Substitutions at the Interface Between an Antibody Fv and an Lrp/AsnC Ligand Binding Domain-Containing Protein

The target is an Lrp/AsnC ligand binding domain-containing protein from Hyphomicrobiales.

Target sequence: MNCVFVQLRCKPGQAYKVADKIYEREIASELYSTSGDYDLLMKLYIPEGEDIGKFINDNILDIEGISRSLTTLTFKAF

Starting antibody Fv, heavy chain (H:) and light chain (L:), each numbered sequentially from its first residue: VH: EVKLQESGGGLVQPGGSMKLSCVASGFTFENYRMSWVRQSPEKGLEWVAEIHVGLLGYATHYAESVKGKFIISRDDSKSRLYLQMNSLRAEDTGIYYCVLKIFKYYYKAYWGQGTSVTVSS VL: DIQLTQSPAFMAASPGEKVTITCSVSSSVDKYPFHWYQQKSETSPKPWIYGPKYLASGVPVRFSGSGSGTSYSLTISSMEAEDAATYYCQQRYDGTWTFGGGTKLEIK

A model of the two together, with the target as the first chain:
Amino acid sequence: MNCVFVQLRCKPGQAYKVADKIYEREIASELYSTSGDYDLLMKLYIPEGEDIGKFINDNILDIEGISRSLTTLTFKAF
Amino acid sequence: EVKLQESGGGLVQPGGSMKLSCVASGFTFENYRMSWVRQSPEKGLEWVAEIHVGLLGYATHYAESVKGKFIISRDDSKSRLYLQMNSLRAEDTGIYYCVLKIFKYYYKAYWGQGTSVTVSS
Amino acid sequence: DIQLTQSPAFMAASPGEKVTITCSVSSSVDKYPFHWYQQKSETSPKPWIYGPKYLASGVPVRFSGSGSGTSYSLTISSMEAEDAATYYCQQRYDGTWTFGGGTKLEIK
Repeated sequence: MNCVFVQLRCKPGQAYKVADKIYEREIASELYSTSGDYDLLMKLYIPEGEDIGKFINDNILDIEGISRSLTTLTFKAF
Repeated sequence: EVKLQESGGGLVQPGGSMKLSCVASGFTFENYRMSWVRQSPEKGLEWVAEIHVGLLGYATHYAESVKGKFIISRDDSKSRLYLQMNSLRAEDTGIYYCVLKIFKYYYKAYWGQGTSVTVSS
Repeated sequence: DIQLTQSPAFMAASPGEKVTITCSVSSSVDKYPFHWYQQKSETSPKPWIYGPKYLASGVPVRFSGSGSGTSYSLTISSMEAEDAATYYCQQRYDGTWTFGGGTKLEIK
């Protein structure tokens, strides 16, 4: 499993709708509302052998209301 | 070490009311949606209700069979989930489980041991 | 509303037999997760297979899951006595959960 963080910027007024859809897909390990350039921070685990970019595109970024995303790969937890 | 423990079940007459409770520990309760699922010999497993986290306004969802009769609620300060059951009928008889789903490396679902509800004359 | 139909409702299998149980979903709900649970007598259900092909922690590799759209299956490659249980499929959709009616699997 690959641990990945995704930050999402949502269209005005859309953050809670986007968060609700993410919850329904049962893919996020953790999901937070954040301040700054992005509205949501998501932690998720992606199965070994999956194309991480394609996985995120197919399972998250097709949600209506997302305007930007930033994916951060991780290598090791301390 | 996630633990869920239901209580409050028992025998109740048709038309009566009952409130179930679930005490949770071993996780940050306020960060997770919580659900009730019931089981009977006739119907098997049947989802009852779900309540979201405070960030989503504690939004609730109900199975059609209990809508208008049951009220799910939570107290995050006490790590407790509740189910107020009103206008009970024989078809509401069953074992009621408090359920938590966690989506991590392995999908995990935690179920309590259940509390028995019997609606009978 | 989504309806799940499990087949068969009941079956028995000898040790070593291949077992297949199925779950049909009344309509395909893309991107929503599909799961299997195992339940033994006097215990609460345990997650068994998720999404729809990944084994839950501690599940023997003789179990497998497959399917997509409206047709899903759970397979045991070689039945063992400890596999006797009731198996439930479950689909989430639009804020609701739906379970199949269950398949009671017994050892011969």

Everything below is computed, not measured: the structures are models, and each outcome rests on how a structure prediction model scored the interface, not on an assay.

1. The first variant carried L:Pro33→Asn, in CDR-L1, and its effect on binding, judged against the parent, was predicted to be a reduction. In the parent, L:Pro33 lay against the target's Arg25 and Glu26. The model did not place L:Asn33 with enough confidence for its contacts to be read. One plausible reason is that asparagine gave up the compact, apolar surface of the proline ring. The starting design remained the parent.

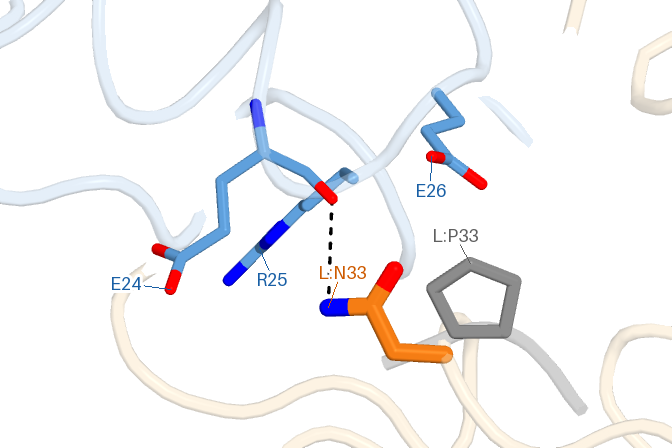
L:Pro33→Asn, old side chain in gray and new one in orange, with the target's Glu24, Arg25 and Glu26 in blue. Here and below, any dashes link polar atoms that lie close in one sampled model; only those that persist from model to model count as bonds in the text.

2. The next variant carried H:Phe103→Gln, in CDR-H3, and swapping in this residue was predicted to leave the Fv a stronger binder of the target. H:Phe103 had rested on the target's Glu26, a charged partner that offers little to an aromatic ring. H:Gln103 instead formed two hydrogen bonds, one from its own backbone to the target's Ser29 and one from its side chain to the backbone of the target's Tyr45. The gain probably reflects the polar side chain, which can hydrogen bond where phenylalanine cannot. This variant became the new parent.

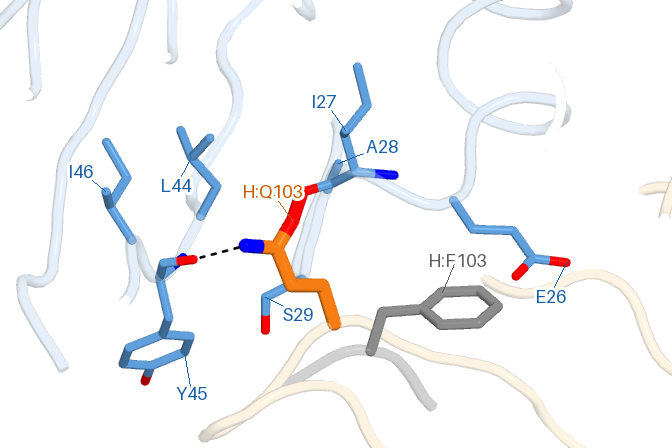
H:Phe103→Gln, with the target's Glu26, Ile27, Ala28, Ser29, Leu44, Tyr45 and Ile46.

3. With L:Tyr32→Pro, in CDR-L1, the Fv was predicted to end up binding about as well as before. L:Tyr32 had packed against the target's Glu24, and L:Pro32 made no lasting contact with the target. Other contacts appeared nearby: L:Asp30 formed a salt bridge with the target's Arg25, and the backbone of L:Asp94 hydrogen bonded to Glu24. These may have offset the lost packing. With no predicted advantage, the substitution was not carried forward.

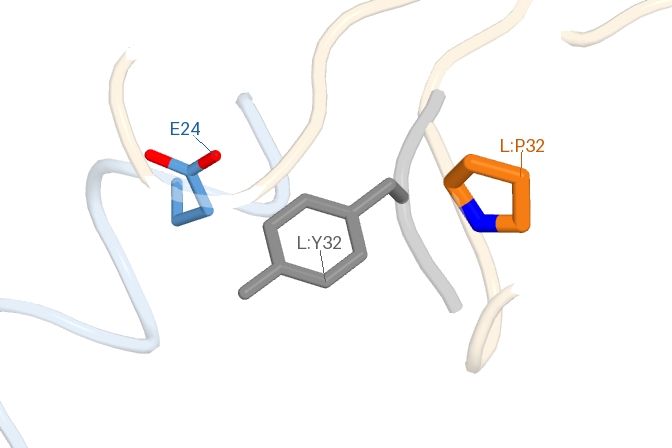
L:Tyr32→Pro, with the target's Glu24.

4. Three substitutions came together in the next variant: H:Tyr106→Trp and H:Tyr107→Asn in CDR-H3, and L:Lys31→Asn in CDR-L1. Together they appeared, by prediction, to impair binding to the target. H:Trp106 gained packing against the target's Met1 and Pro47, where H:Tyr106 had made no lasting contact. H:Asn107, however, lost the hydrogen bond and packing that H:Tyr107 had made with Glu26. L:Lys31 had formed a salt bridge with the target's Asp62 and a hydrogen bond to the backbone of Asp58; L:Asn31 kept only a hydrogen bond to Asp62 and some packing on Arg25. Losing a positive charge beside an acidic residue may have contributed, but the variant cannot apportion the blame. The parent stood.

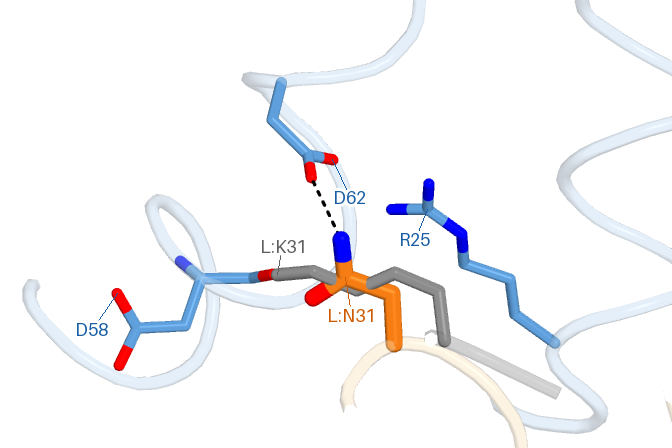
L:Lys31→Asn, with the target's Arg25, Asp58 and Asp62.

5. L:Arg92→Ile, in CDR-L3, gave a form of the Fv that was predicted to grip the target less tightly. L:Arg92 had packed against the target's Glu24 and Glu26 and formed salt bridges with both. L:Ile92 made only marginal contact with either. The likely reason is charge: isoleucine is apolar and cannot pair with two acidic residues. The parent was retained.

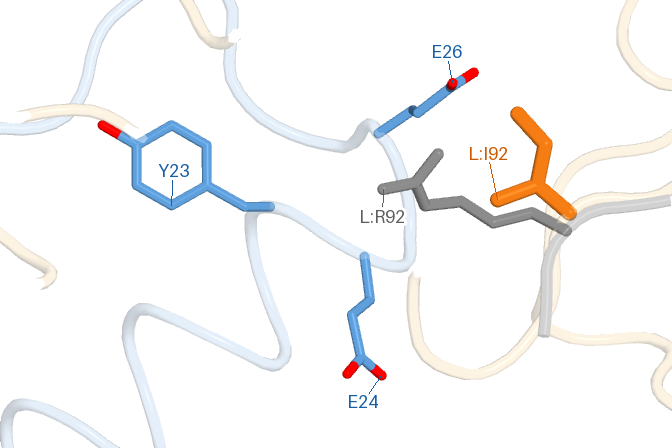
L:Arg92→Ile, with the target's Tyr23, Glu24 and Glu26.

6. The effect of L:Gly95→Leu, also in CDR-L3, was predicted to be a reduction in binding relative to the parent. L:Gly95 had offered a backbone hydrogen bond to the target's Glu24. L:Leu95 lost that bond and packed against the same glutamate instead. An apolar side chain is a poor match for a charged one, which may explain the result, although a salt bridge between H:Arg33 and Glu24 was lost as well. The parent was unchanged.

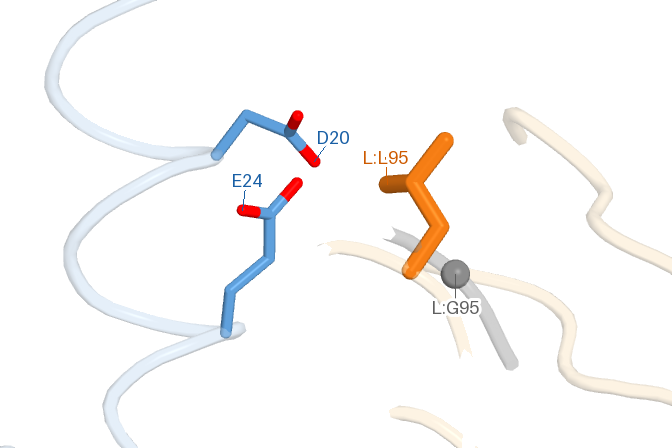
L:Gly95→Leu, with the target's Asp20 and Glu24.

7. Swapping in H:Gln103→Gly, in CDR-H3, was predicted to leave the Fv a weaker binder of the target. The parent's H:Gln103 had reached the target through its backbone, to Ser29, and through its side chain, to the backbone of Tyr45. H:Gly103 kept neither hydrogen bond and only grazed Glu26, Ala28 and Ser29. Glycine has no side chain with which to replace the bond to Tyr45, and this probably mattered. Glutamine stayed in the parent.

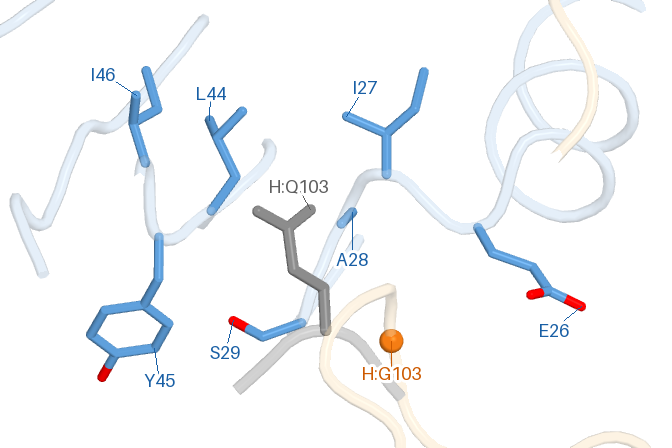
H:Gln103→Gly, with the target's Glu26, Ile27, Ala28, Ser29, Leu44, Tyr45 and Ile46.

8. With L:Gly95→His, in CDR-L3, the Fv was predicted to end up binding far better. The backbone hydrogen bond from position 95 to the target's Glu24 was preserved. The new imidazole side chain added a hydrogen bond to Asp20 and packed against both Asp20 and Glu24. A polar side chain that can hydrogen bond seems well suited to this acidic patch. The variant was carried forward as the new parent.

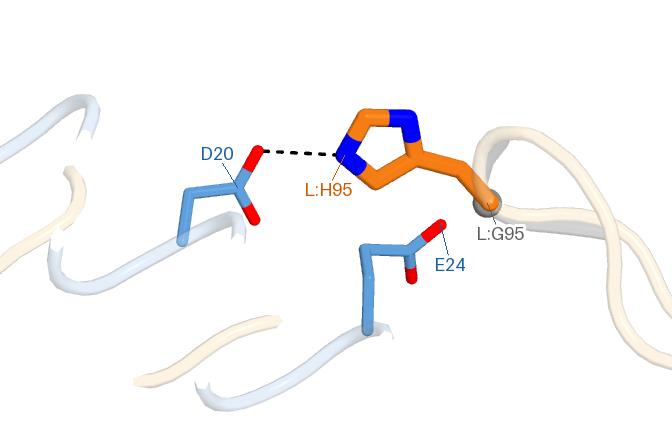
L:Gly95→His, with the target's Asp20 and Glu24.

9. H:Lys104→Asp, in CDR-H3, appeared, by prediction, to impair binding to the target. H:Lys104 had been only marginally in contact with the target's Ser29 and Tyr45, and H:Asp104 made no lasting contact at all. So little was lost that the contacts do not really explain the outcome. The parent kept its lysine.

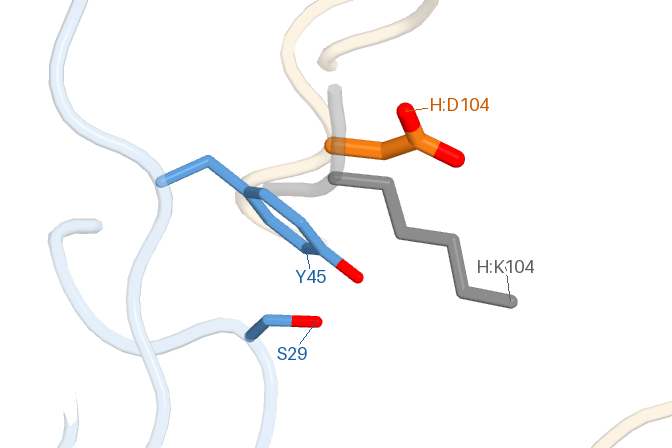
H:Lys104→Asp, with the target's Ser29 and Tyr45.

10. The L:Pro33→Tyr form of the Fv, altered in CDR-L1, was predicted to grip the target far less tightly. L:Pro33 had packed against the target's Arg25 and Glu26, whereas L:Tyr33 touched Glu24, Arg25 and Glu26 only lightly. Elsewhere, H:Lys101 lost its packing on Glu26, while L:His95 gained a hydrogen bond to Glu24. Tyrosine is much larger than proline, and its bulk may have disturbed a close fit. The parent stood.

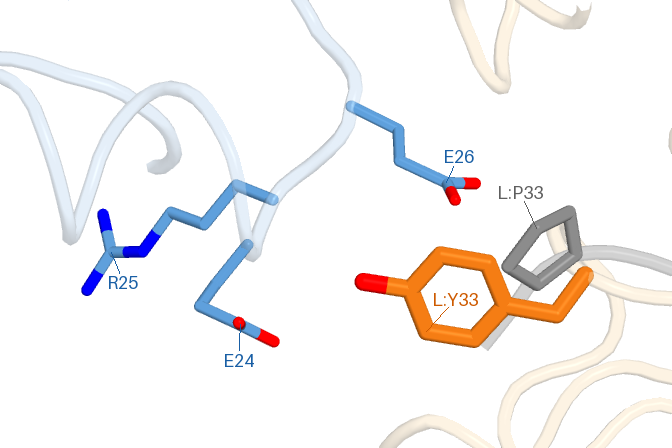
L:Pro33→Tyr, with the old binder laid onto the new pose and the target's Glu24, Arg25 and Glu26.

11. The next variant combined H:Tyr107→Lys in CDR-H3, L:Tyr54→Lys in CDR-L2 and L:Arg92→Lys in CDR-L3. Their joint effect on binding, judged against the parent, was predicted to be a large reduction. H:Lys107 did gain packing on the target's Glu26 and a side-chain hydrogen bond to its backbone. L:Lys92 kept salt bridges with Glu24 and Glu26 but no longer packed against Glu26. L:Lys54 lost everything L:Tyr54 had provided, namely packing on Pro47 and a hydrogen bond to Glu50. Replacing an aromatic ring beside a proline with a flexible charged chain may have been costly, but the three effects cannot be separated. The parent was retained.

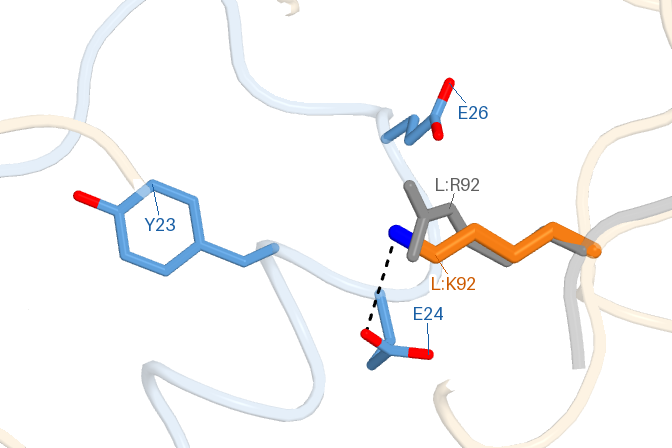
L:Arg92→Lys, with the target's Tyr23, Glu24 and Glu26.

12. H:Tyr32→Lys in CDR-H1, H:Tyr106→Phe in CDR-H3 and L:Asp94→Phe in CDR-L3 were introduced together. Swapping in all three was predicted to leave the Fv a much weaker binder of the target. H:Tyr32 had hydrogen bonded to the backbone of the target's Ser29, which H:Lys32 scarcely touched. H:Phe106 lost the packing of H:Tyr106 on Met1. L:Asp94 had been a mixed case, its backbone hydrogen bonded to Glu24 while its negative charge sat close to that residue's own; L:Phe94 removed the repulsion but also the hydrogen bond, leaving only packing. No single substitution can be held responsible. The parent was unchanged.

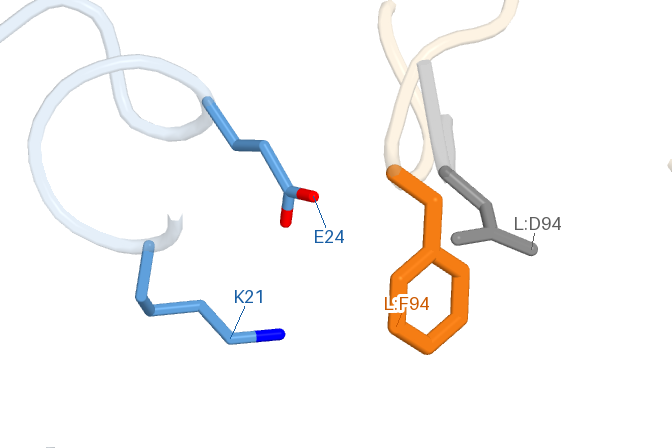
L:Asp94→Phe, with the target's Lys21 and Glu24.

13. Another triple variant joined H:Asn31→Met in CDR-H1 to H:Lys104→Asp and H:Tyr105→Glu in CDR-H3. With these substitutions the Fv was predicted to end up binding better. H:Met31 kept the backbone hydrogen bond to the target's Tyr23 and added packing against Glu30 and Tyr32. H:Asp104 remained marginal to Ser29 and Tyr45, and H:Glu105 packed against Met1 and Tyr45 as the tyrosine had. H:Gln103 exchanged its two hydrogen bonds for packing on Glu26. The added apolar reach of methionine may have helped, but it was not tested alone. All three substitutions passed into the new parent, including H:Lys104→Asp, which had been predicted to weaken binding when made singly in the earlier parent.

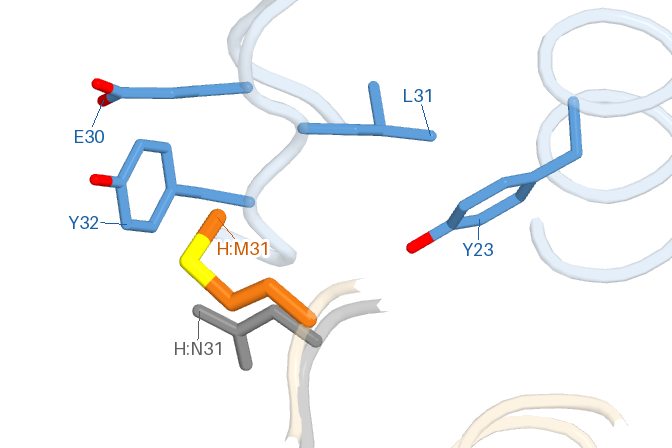
H:Asn31→Met, with the target's Tyr23, Glu30, Leu31 and Tyr32.

14. The next variant carried H:Val53→Tyr in CDR-H2, with H:Glu105→Met and H:Lys108→Trp in CDR-H3. Together they appeared, by prediction, to impair binding to the target severely. H:Tyr53 actually gained contacts, adding a hydrogen bond to the target's Tyr23 and a side-chain hydrogen bond to the backbone of Leu31. H:Met105 lost packing on Met1, and H:Trp108 found no lasting contact. Nearby, H:Met31 lost its backbone hydrogen bond to Tyr23, and H:His52 lost its hydrogen bond to Asp20. The larger tyrosine may have displaced these neighbors, though the variant does not isolate it. The parent stood.

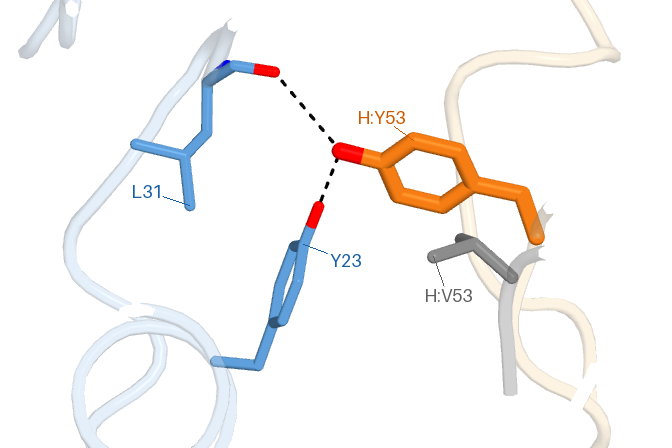
H:Val53→Tyr, with the target's Tyr23 and Leu31.

15. H:Tyr32→Trp and H:Arg33→Phe, both in CDR-H1, were combined with L:Pro33→Ala in CDR-L1. This form of the Fv was predicted to grip the target far less tightly. H:Trp32 packed on the target's Ser29 but lost the hydrogen bond to its backbone. H:Phe33 kept the packing on Tyr23 but lost both the hydrogen bond to that residue's backbone and the salt bridge with Glu24. L:Ala33 still packed on Glu26 but no longer on Arg25. The loss of arginine's positive charge opposite a glutamate is a likely contributor, not a proven cause. The parent was retained.

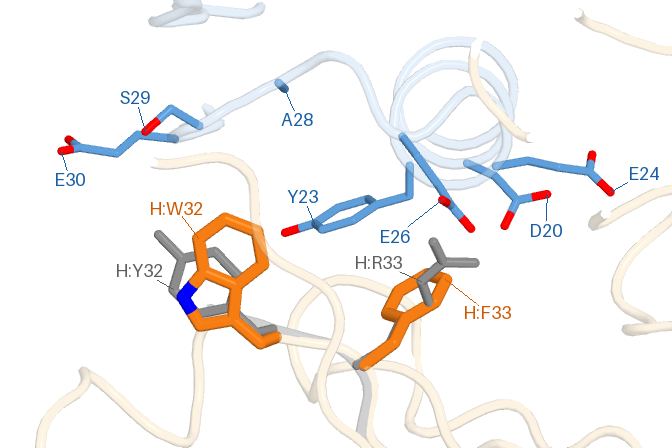
H:Tyr32→Trp and H:Arg33→Phe, with the target's Asp20, Tyr23, Glu24, Glu26, Ala28, Ser29 and Glu30.

16. H:Met31→Asn in CDR-H1 was joined by L:Arg92→Leu and L:His95→Gly in CDR-L3. The combined effect on binding, judged against the parent, was predicted to be a large reduction. H:Asn31 lost the packing on the target's Glu30 and Tyr32 and barely met Tyr23. L:Leu92 packed on Glu26 but had no charge with which to form the former salt bridges to Glu24 and Glu26. L:Gly95 gave up the hydrogen bond to Asp20 and kept only a marginal contact with Glu24. Lost charge and polarity against acidic residues fit the result, although the shares are unknown. The parent remained in place.

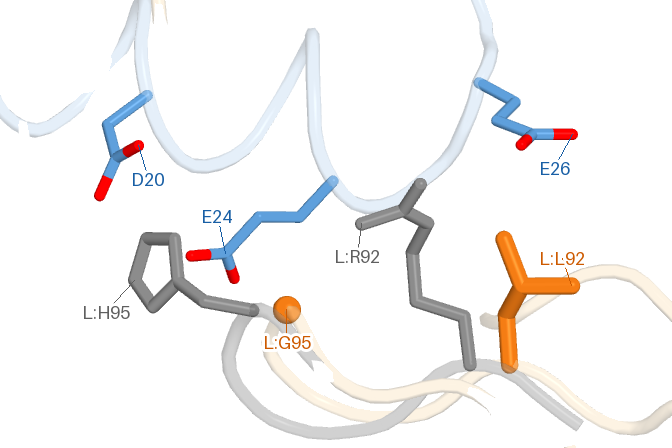
L:Arg92→Leu and L:His95→Gly, with the target's Asp20, Glu24 and Glu26.

The best design overall was therefore the variant of paragraph 13, which carries H:Asn31→Met, H:Phe103→Gln, H:Lys104→Asp, H:Tyr105→Glu and L:Gly95→His. It was predicted to bind far better than the starting design.

Final sequence: VH: EVKLQESGGGLVQPGGSMKLSCVASGFTFEMYRMSWVRQSPEKGLEWVAEIHVGLLGYATHYAESVKGKFIISRDDSKSRLYLQMNSLRAEDTGIYYCVLKIQDEYYKAYWGQGTSVTVSS VL: DIQLTQSPAFMAASPGEKVTITCSVSSSVDKYPFHWYQQKSETSPKPWIYGPKYLASGVPVRFSGSGSGTSYSLTISSMEAEDAATYYCQQRYDHTWTFGGGTKLEIK

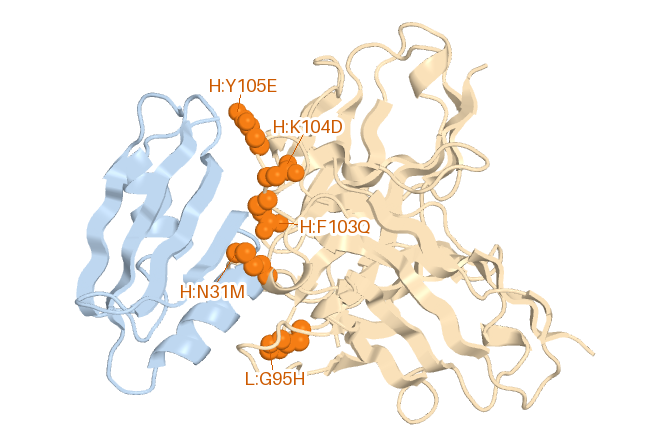
The whole final complex, with the target in pale blue, the binder in pale orange and the side chains that differ from the start as orange spheres.

What this target wants from a binder, as far as the predictions show, is a set of side chains matched to its acidic residues, above all Asp20, Glu24 and Glu26. They favor arginine at L:92, where isoleucine alone was unfavorable and where lysine and leucine appeared only in weaker combinations. H:Arg33 and L:Lys31 also pair with acidic residues, but their replacements were tested only alongside other changes.

At L:95 the predictions favor histidine, which reaches Asp20 and Glu24; leucine did worse than glycine there. At H:103 they favor glutamine over phenylalanine or glycine, although its particular hydrogen bonds were not retained in the final design. At L:33 they favor the compact proline, since asparagine and tyrosine were each unfavorable alone, while alanine remains unresolved. L:32 seems more forgiving, as proline did about as well as tyrosine.

Other preferences are more tentative. Methionine at H:31 adds packing on Glu30 and Tyr32, but it was never isolated. Aspartate at H:104 was unfavorable alone and acceptable only in company, so its value appears to depend on its surroundings. The tyrosines at H:32 and L:54 and the valine at H:53 were replaced only within weaker combinations, which argues for caution there.

The predictions advise against placing apolar side chains where a charge or hydrogen bond meets the acidic patch, and against crowding L:33. They also suggest that new contacts at one position should be weighed against those lost around it.